# Refining an antibody against a DUF304 protein

The target is a DUF304 domain-containing protein from Tsukamurella, or possibly one domain of it. The site is a surface of strands, bordered by a short helical stretch and loops.

Target sequence: MSDLSWPAARIVGRTAIRGYLELGDSHLRFRPAGLAAKMQGAPFAVQLRHLAGAGVVETTGLLRRGKHRLCVTLGDASEQVFDVSRPDEVAAAIRERIPGGAA

Starting antibody Fv: VH: EVQLQQSGAELVRPGALVKLSCKASGFSIKNYAMHWVKQRPEQGLELIGWILLRIRLKIYDPKFQDKASITADTSSNTAYLQLSSLTSEDTAVYYCARNEKRALAYWGQGTTLTVSS VL: DIKMTQSPSSMSASLGESVTITCKASRDIDNYVSWYQQKPWKSPKTLIYYASNLMDGVPSRFSGSGSGQDYSLTISSLESDDTATYYCLQQYDPYMTFGSGTKLELK

Here is the predicted structure of the unmutated complex.
């Protein structure tokens, strides 16, 4: 399988950290872009077998419908949230690679 | 104050179907993973499965794939466990639990199900 | 399917002693372990999350440790209130697996 990569912002609290979301054969990774983003933190890697699922969540926007963001749920039910283009397509790509199937 | 209030004890016959409930207060069940756990007398704890409505995720342990159906209703803030084709092996206490961070942090009081001829 | 091998299955100890309960996972679970206390006729109570973090309101005589496949719960300065069954739980994968339990009785 080919590795996939998308420009993304990882949402940590109220902070959005720009970088790249990378999907390989065994891991999902977030790599912050730029020196300031890396110094502010938030790289991560998780094995795909640790994932329970992926989907799209909506957040509240000020004058419009809220943003649609990618939500990745881990085996312990914790969540990782990202701004990406076409979050539904990214969620589907992630679900396809989770061992043993996913929702 | 987070609370999980489970439905009362059930006495049912083999082959029947039962639906147990777990009403949540102090939070919205849409936003937290809700788990069902089985405990037979003098036996340990077994996960049945869990639901996270926020992303329409349901997870079942393979042992329970054909036995259990987990649903939830946001309007009543209630999670449900349906068990079908009941046998004596289903006689147990059933708990609902809410995950928080990295643990099953909140537990209901349990519902005793007795399957008797 | 991650198997959690918990030992011992039961134990007796005296007030004031320290005891250690272990869980061995069938693979590296990266500290995704929690520990629970269950008294007769009651729901489980969470003691430890993420291998070593004490849940709020839990006495500091309870502690968790370990890494990789090997995890432990230690109860120091045992009190009569500690009579219970203890369980570990892995949450590394979504199918979560409990250990078989350790019944602790005080002499």
């Amino acid at each position: 399988m080919s590795d996939l990569s998308w420009p993304a912002a990882r949402i940590v609290g109220r902070t959005a950290i720009r970088g790249y979301l990378e999907l390989g054969d065994s891991h999902l990774r977030f790599r912050p872009a730029g020196l300031a983003a890396k110094m502010q933190g938030a790289p991560f890697a998780v094995q795909l077998r640790h994932l329970a699922g992926a989907g799209v969540v909506e957040t509240t926007g000020l004058l419009r419908r809220g943003k649609h963001r990618l939500c990745v749920t881990l085996g312990d039910a914790s969540e990782q949230v990202f701004d990406v283009s076409r979050p539904d397509e990214v969620a589907a790509a992630i679900r396809e690679r989770i061992p043993g199937g996913a929702a | 104050e987070v609370q999980l209030q489970q439905s009362g004890a059930e006495l049912v016959r083999p082959g029947a179907l039962v639906k147990l409930s777990c009403k949540a207060s102090g939070f919205s069940i849409k936003n937290y993973a809700m788990h069902w756990v089985k405990q037979r007398p003098e036996q340990g704890l077994e996960l049945i499965g869990w639901i996270l409505l926020r992303i329409r995720l349901k997870i079942y342990d393979p042992k329970f794939q054909d036995k259990a159906s987990i649903t939830a209703d946001t309007s009543s803030n209630t999670a449900y466990l349906q068990l079908s084709s009941l046998t004596s092996e289903d006689t147990a206490v059933y708990y609902c639990a809410r995950n928080e961070k990295r643990a099953l942090a909140y537990w209901g009081q349990g519902t005793t199900l007795t399957v008797s001829s | 399917d991650i198997k959690m091998t918990q030992s011992p299955s039961s134990m007796s100890a005296s007030l004031g002693e320290s005891v250690t309960i272990t869980c061995k996972a069938s693979r590296d679970i990266d500290n995704y372990v929690s520990w629970y206390q269950q008294k007769p006729w009651k729901s489980p109570k969470t003691l430890i999350y993420y291998a070593s973090n004490l849940m709020d309101g839990v006495p500091s005589r309870f502690s968790g440790s370990g890494s990789g496949q090997d995890y432990s719960l230690t109860i120091s300065s045992l009190e009569s209130d500690d009579t219970a069954t203890y369980y570990c739980l892995q949450q590394y994968d979504p199918y979560m697996t409990f250990g078989s339990g350790t019944k602790l009785e005080l002499k």

H: and L: mark the antibody's heavy and light chains, each numbered sequentially; unprefixed residues belong to the target. All structures and outcomes here are computed predictions, not laboratory measurements. Each round is compared with the baseline, the best design so far.

## Round 1: phenylalanine in place of H:Asn99

Problem: How does an aromatic ring fare in CDR-H3?

Solution: The variant is a far poorer predicted binder and is dropped. Asparagine hydrogen-bonds to the Asp76 backbone and rests against Ala77. Phenylalanine's side chain cannot make that bond, but the complex is too uncertain to show the cause.

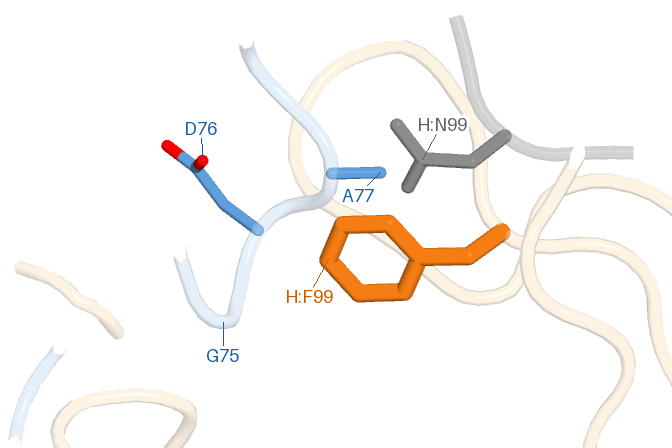
Phenylalanine (orange) in place of H:Asn99 (gray), with target residues Gly75, Asp76 and Ala77 (blue). These views use one predicted model apiece and draw its polar contacts as dashes; the text follows the consensus of the predictions, so the two can differ.

## Round 2: glutamine in place of L:Met96

Problem: What does an amide do in CDR-L3?

Solution: It gives a better predicted binder, which becomes the baseline. Methionine only grazes Gly75, whereas glutamine hydrogen-bonds to its backbone. A similarly sized polar side chain apparently suits this loop.

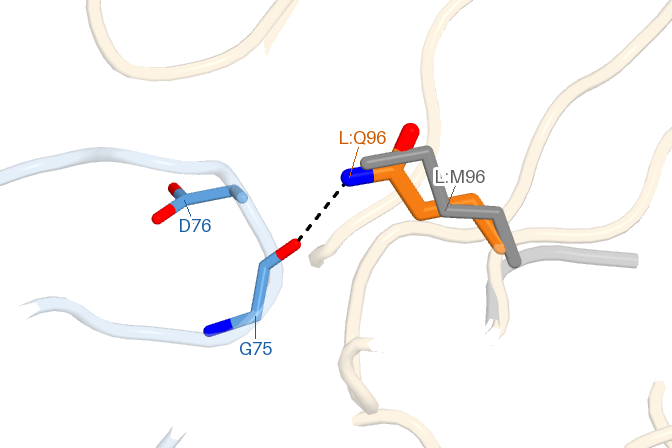
Glutamine in place of L:Met96, beside Gly75 and Asp76.

## Round 3: tyrosine in place of H:Trp50

Problem: How does a smaller aromatic perform in CDR-H2?

Solution: This is a poorer predicted binder, so tryptophan stays. Its double ring covers Ala52, Thr73 and Ala77, while tyrosine merely brushes Ala52 and Gly75. These small target residues seem to need a broad partner.

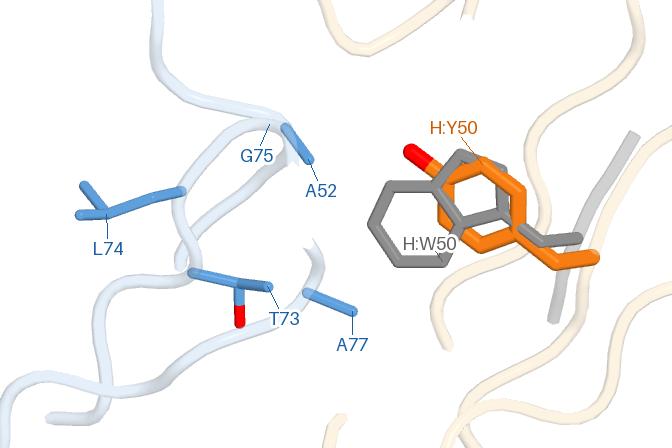
Tyrosine in place of H:Trp50, near Ala52, Thr73 and Ala77.

## Round 4: serines in place of H:Ile55 and H:Lys101, leucine in place of L:Tyr32

Problem: What follows from changing CDR-H2, CDR-H3 and CDR-L1 together?

Solution: A poorer predicted binder results and is discarded. H:Ser55 trades nonpolar contact with Ala54, Gly55 and Cys71 for a hydrogen bond to Glu79. L:Leu32 still meets Asp76 but loses tyrosine's hydrogen bond and contact with His50. Neither residue at H:101 steadily touches the target. Elsewhere, H:Arg54 leaves Val57 and H:Asn99 leaves Ala77, so lost packing probably outweighs the new bond.

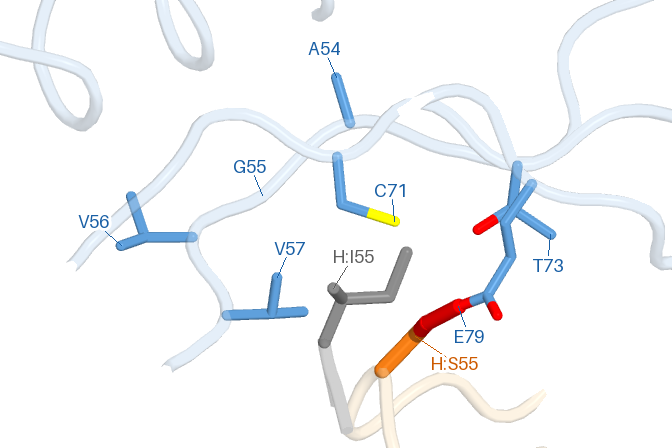
Serine in place of H:Ile55, near Ala54, Gly55, Cys71 and Glu79.

## Round 5: phenylalanine in place of H:Asn99

Problem: How does this mutation behave with L:Gln96 present?

Solution: The variant is a comparable predicted binder, and the baseline stands. The ring lies against Asp76, Ala77 and Ser78, perhaps offsetting the lost backbone bond. Only L:Gln96 differs from round 1, suggesting that its hold on the same loop makes asparagine replaceable.

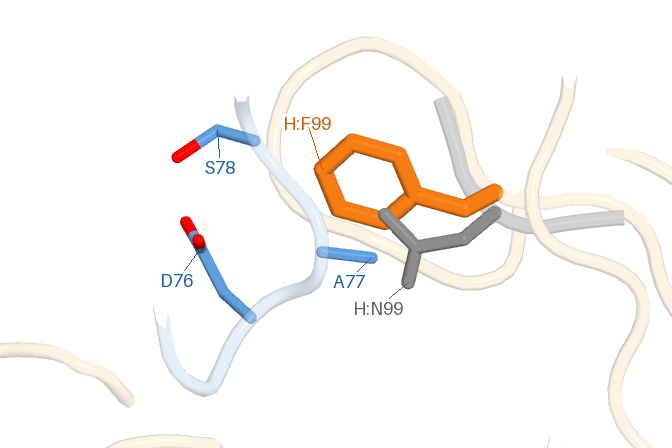
Phenylalanine in place of H:Asn99, beside Asp76, Ala77 and Ser78.

## Round 6: glutamine in place of H:Leu52, tyrosine in place of H:Leu57, glycine in place of H:Asn99

Problem: How do these heavy-chain loop mutations combine?

Solution: They make a far poorer predicted binder, and none is kept. In the baseline, both leucines touch Thr73, H:Leu57 also meets Ala52 and Gly53, and H:Asn99 bonds to the Asp76 backbone. Disturbing strand and loop contacts together may cost too much, but no reliable complex emerges to confirm this.

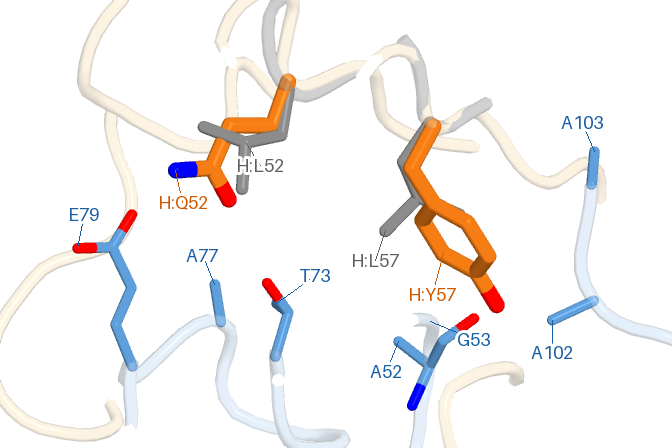
Tyrosine in place of H:Leu57 and glutamine in place of H:Leu52, overlaid on the baseline pose near Ala52 and Thr73.

## Round 7: aspartate in place of H:Arg54, asparagine in place of L:Tyr32, isoleucine in place of L:Asp93

Problem: What does redistributing charge across the loops do?

Solution: The design is a much poorer predicted binder and is set aside, its placement unresolved. Arginine touches Val57 and forms a salt bridge with Glu79, which aspartate would probably repel. Removing tyrosine's bond to His50 may also matter, while L:Asp93 only skims Arg49, His50 and Gly75.

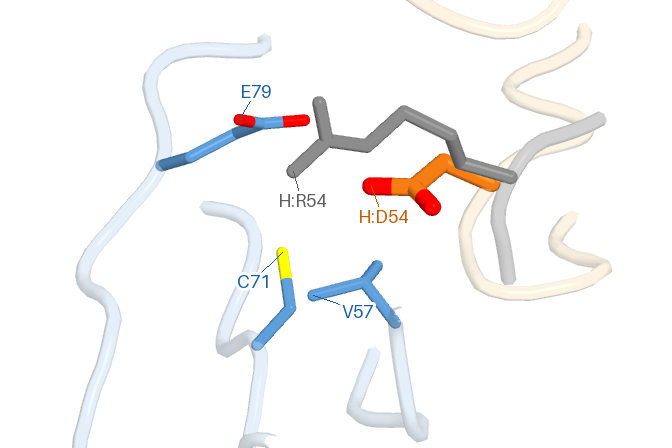
Aspartate in place of H:Arg54, overlaid on the baseline pose near Val57 and Glu79.

## Round 8: phenylalanine in place of H:Ile59, isoleucine in place of L:Pro94

Problem: How do larger hydrophobic residues fare in CDR-H2 and CDR-L3?

Solution: The pair yields a far poorer predicted binder and is rejected. Proline sits against Ala52 and Gly75, and H:Ile59 lightly touches Ala52. The variant cannot be placed reliably, so crowding and lost loop rigidity are only possible explanations.

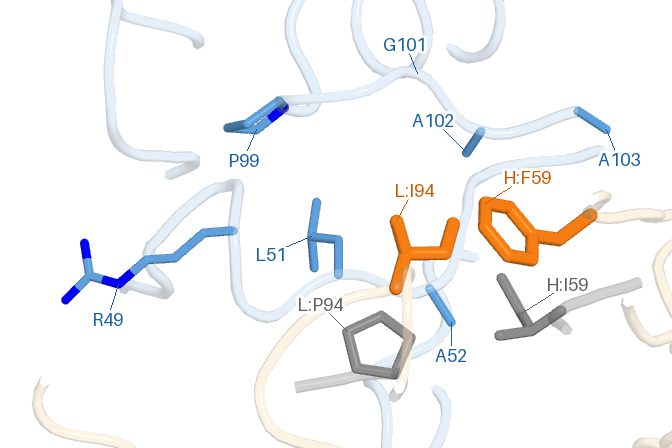
Isoleucine in place of L:Pro94 and phenylalanine in place of H:Ile59, near Leu51 and Ala52.

## Round 9: threonine in place of H:Lys30, lysine in place of H:Leu52

Problem: What happens when CDR-H1 loses a lysine and CDR-H2 gains one?

Solution: The result is a better predicted binder, and both mutations carry forward. H:Lys52 keeps leucine's Thr73 contact, adding a salt bridge with Glu79 and a hydrogen bond to the Ala77 backbone. These may contribute, since H:30 has no steady contact before or after, but neither mutation is tested alone.

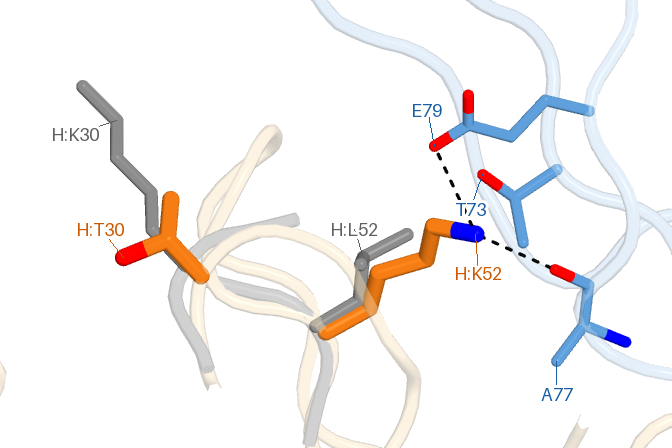
Lysine in place of H:Leu52 and threonine in place of H:Lys30, with Thr73, Ala77 and Glu79.

## Round 10: asparagine in place of H:Leu57, leucine in place of L:Arg27, glutamate in place of L:Tyr32

Problem: How does a more polar CDR-H2 pair with a more negative CDR-L1?

Solution: This is a poorer predicted binder, leaving the baseline unchanged. H:Asn57 exchanges packing against Ala52, Gly53 and Thr73 for a bond to the Ala52 backbone. L:Leu27 removes a positive charge near Arg49, but also the contact. L:Glu32 loses His50 and brings negative charge beside Asp76, plausibly swapping one repulsion for another.

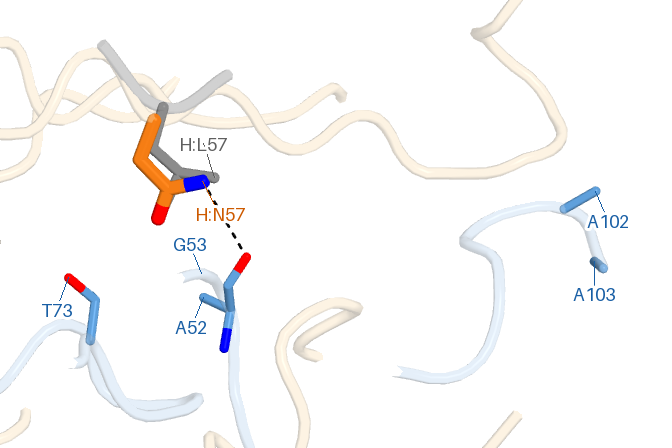
Asparagine in place of H:Leu57, near Ala52, Gly53 and Thr73.

## Round 11: lysine in place of H:Arg54, tyrosine in place of H:Arg102, valine in place of L:Tyr32

Problem: What comes of replacing two arginines and a tyrosine?

Solution: A poorer predicted binder emerges and is not retained. Lysine preserves the Val57 contact and Glu79 salt bridge. H:Tyr102 and L:Val32 still touch Asp76, but the former loses arginine's salt bridge to it and the latter falls short of His50. Either loss could contribute.

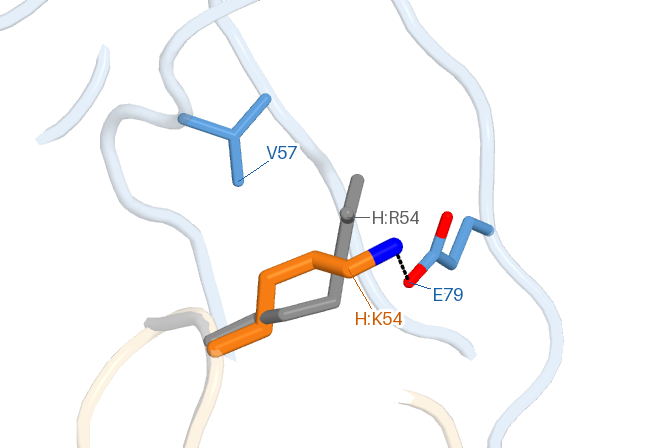
Lysine in place of H:Arg54, beside Val57 and Glu79.

## Round 12: lysine in place of L:Gln91, asparagine in place of L:Pro94

Problem: How does a more polar CDR-L3 perform?

Solution: It makes a far poorer predicted binder, so both mutations are dropped. L:Gln91 bonds backbone to backbone with Asp76, and proline meets Ala52 and Gly75. The mutations may distort this loop, though no dependable structure shows it.

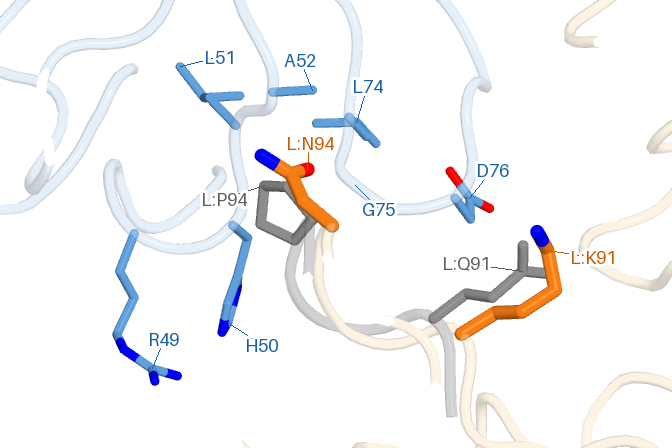
Asparagine in place of L:Pro94 and lysine in place of L:Gln91, near Ala52, Gly75 and Asp76.

## Round 13: serines in place of H:Lys52 and H:Arg102, leucine in place of L:Gln91

Problem: What does removing two positive charges and an amide do?

Solution: The variant is a better predicted binder and becomes the baseline. H:Ser102 replaces the Asp76 salt bridge with a hydrogen bond, and L:Leu91 keeps the backbone bond to Asp76. H:Ser52 gives up lysine's interactions and only grazes Glu79, while H:Leu57 loses Gly53. The contacts do not explain the gain, but both salt bridges are dispensable here.

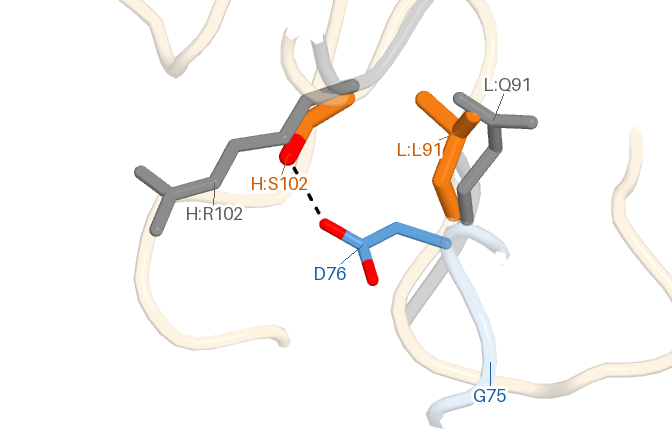
Leucine in place of L:Gln91 and serine in place of H:Arg102, beside Gly75 and Asp76.

## Round 14: glutamine in place of L:Leu91

Problem: What does restoring this glutamine alone change?

Solution: The design is about as good a predicted binder, and leucine stays. Both residues touch Asp76 and bond to it through the backbone. Round 13's gain therefore probably comes from one or both serines.

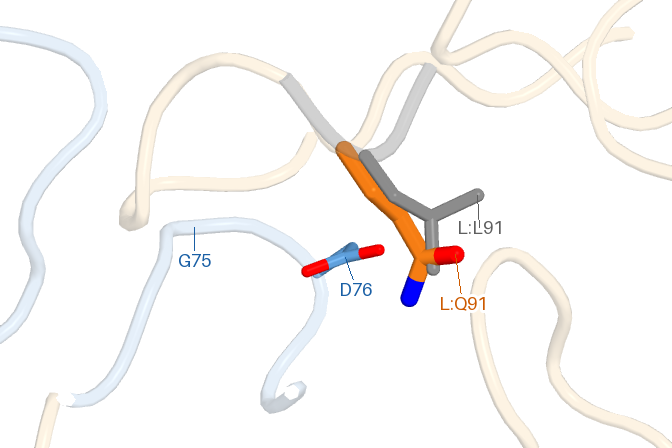
Glutamine in place of L:Leu91, beside Gly75 and Asp76.

## Round 15: glycine in place of L:Tyr32, isoleucine in place of L:Leu91, tyrosine in place of L:Pro94

Problem: What follows from shifting bulk from CDR-L1 to CDR-L3?

Solution: This much poorer predicted binder is discarded. Glycine loses His50 and Asp76, and isoleucine touches Asp76 without the backbone bond. L:Tyr94 adds Leu51 to proline's contacts. Nearby, L:Tyr92 gains a bond to His50 but loses those to Gln47 and the His50 backbone, suggesting that CDR-L3 has shifted.

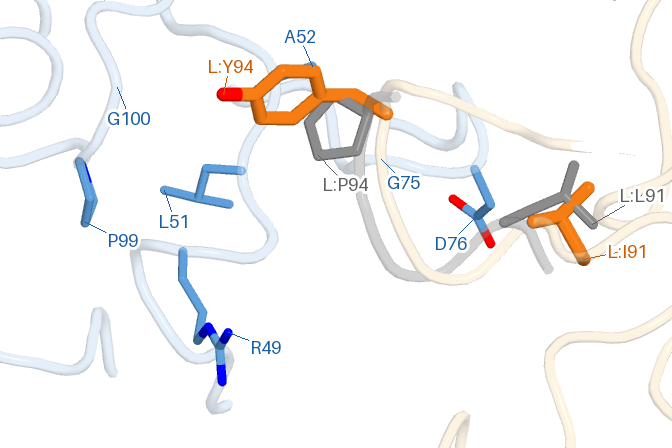
Tyrosine in place of L:Pro94 and isoleucine in place of L:Leu91, near Leu51, Ala52, Gly75 and Asp76.

## Round 16: asparagine in place of H:Trp50, tyrosine in place of L:Pro94

Problem: What if CDR-H2 loses an aromatic while CDR-L3 gains one?

Solution: The outcome is a far poorer predicted binder, and the baseline holds. Tryptophan covers Ala52, Thr73 and Ala77, and proline meets Ala52 and Gly75. Replacing both probably disrupts packing around Ala52, although the variant's position is uncertain.

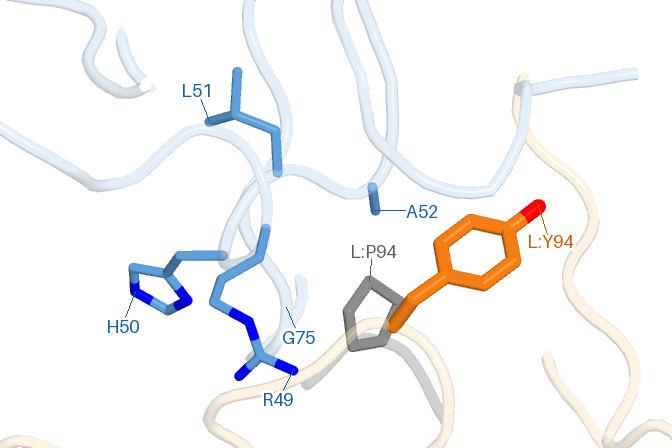
Tyrosine in place of L:Pro94, overlaid on the baseline pose near Ala52 and Gly75.

## The best design

The round 13 design is the best overall, and a far better predicted binder than the start. It carries H:Thr30, H:Ser52, H:Ser102, L:Leu91 and L:Gln96.

Final sequence: VH: EVQLQQSGAELVRPGALVKLSCKASGFSITNYAMHWVKQRPEQGLELIGWISLRIRLKIYDPKFQDKASITADTSSNTAYLQLSSLTSEDTAVYYCARNEKSALAYWGQGTTLTVSS VL: DIKMTQSPSSMSASLGESVTITCKASRDIDNYVSWYQQKPWKSPKTLIYYASNLMDGVPSRFSGSGSGQDYSLTISSLESDDTATYYCLQLYDPYQTFGSGTKLELK

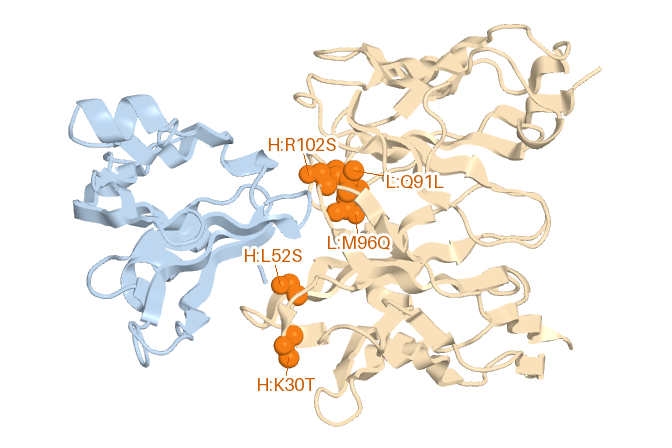
The final complex, with the target pale blue, the antibody pale orange and the mutated side chains as orange spheres.

## What this target wants

On the strands, the predictions favor hydrophobic cover: broad H:Trp50 over Ala52, Thr73 and Ala77, with aliphatic H:Ile55 and H:Leu57 alongside. A positive residue at H:54 pairs with Glu79.

At the Gly75 and Asp76 loop, they favor neutral hydrogen bonding from L:Gln96, H:Asn99, H:Ser102 and the L:91 backbone, where leucine and glutamine serve alike. Only L:Gln96 shows a gain as a single mutation. Aromatic L:Tyr32 and L:Tyr92 cover His50, and compact L:Pro94 fits against Ala52 and Gly75.

The predictions disfavor shrinking H:Trp50. On evidence from combined mutations only, they also disfavor replacing L:Tyr32 or L:Pro94, trading packing at H:55 or H:57 for a lone hydrogen bond, and placing acidic side chains beside Asp76 or Glu79.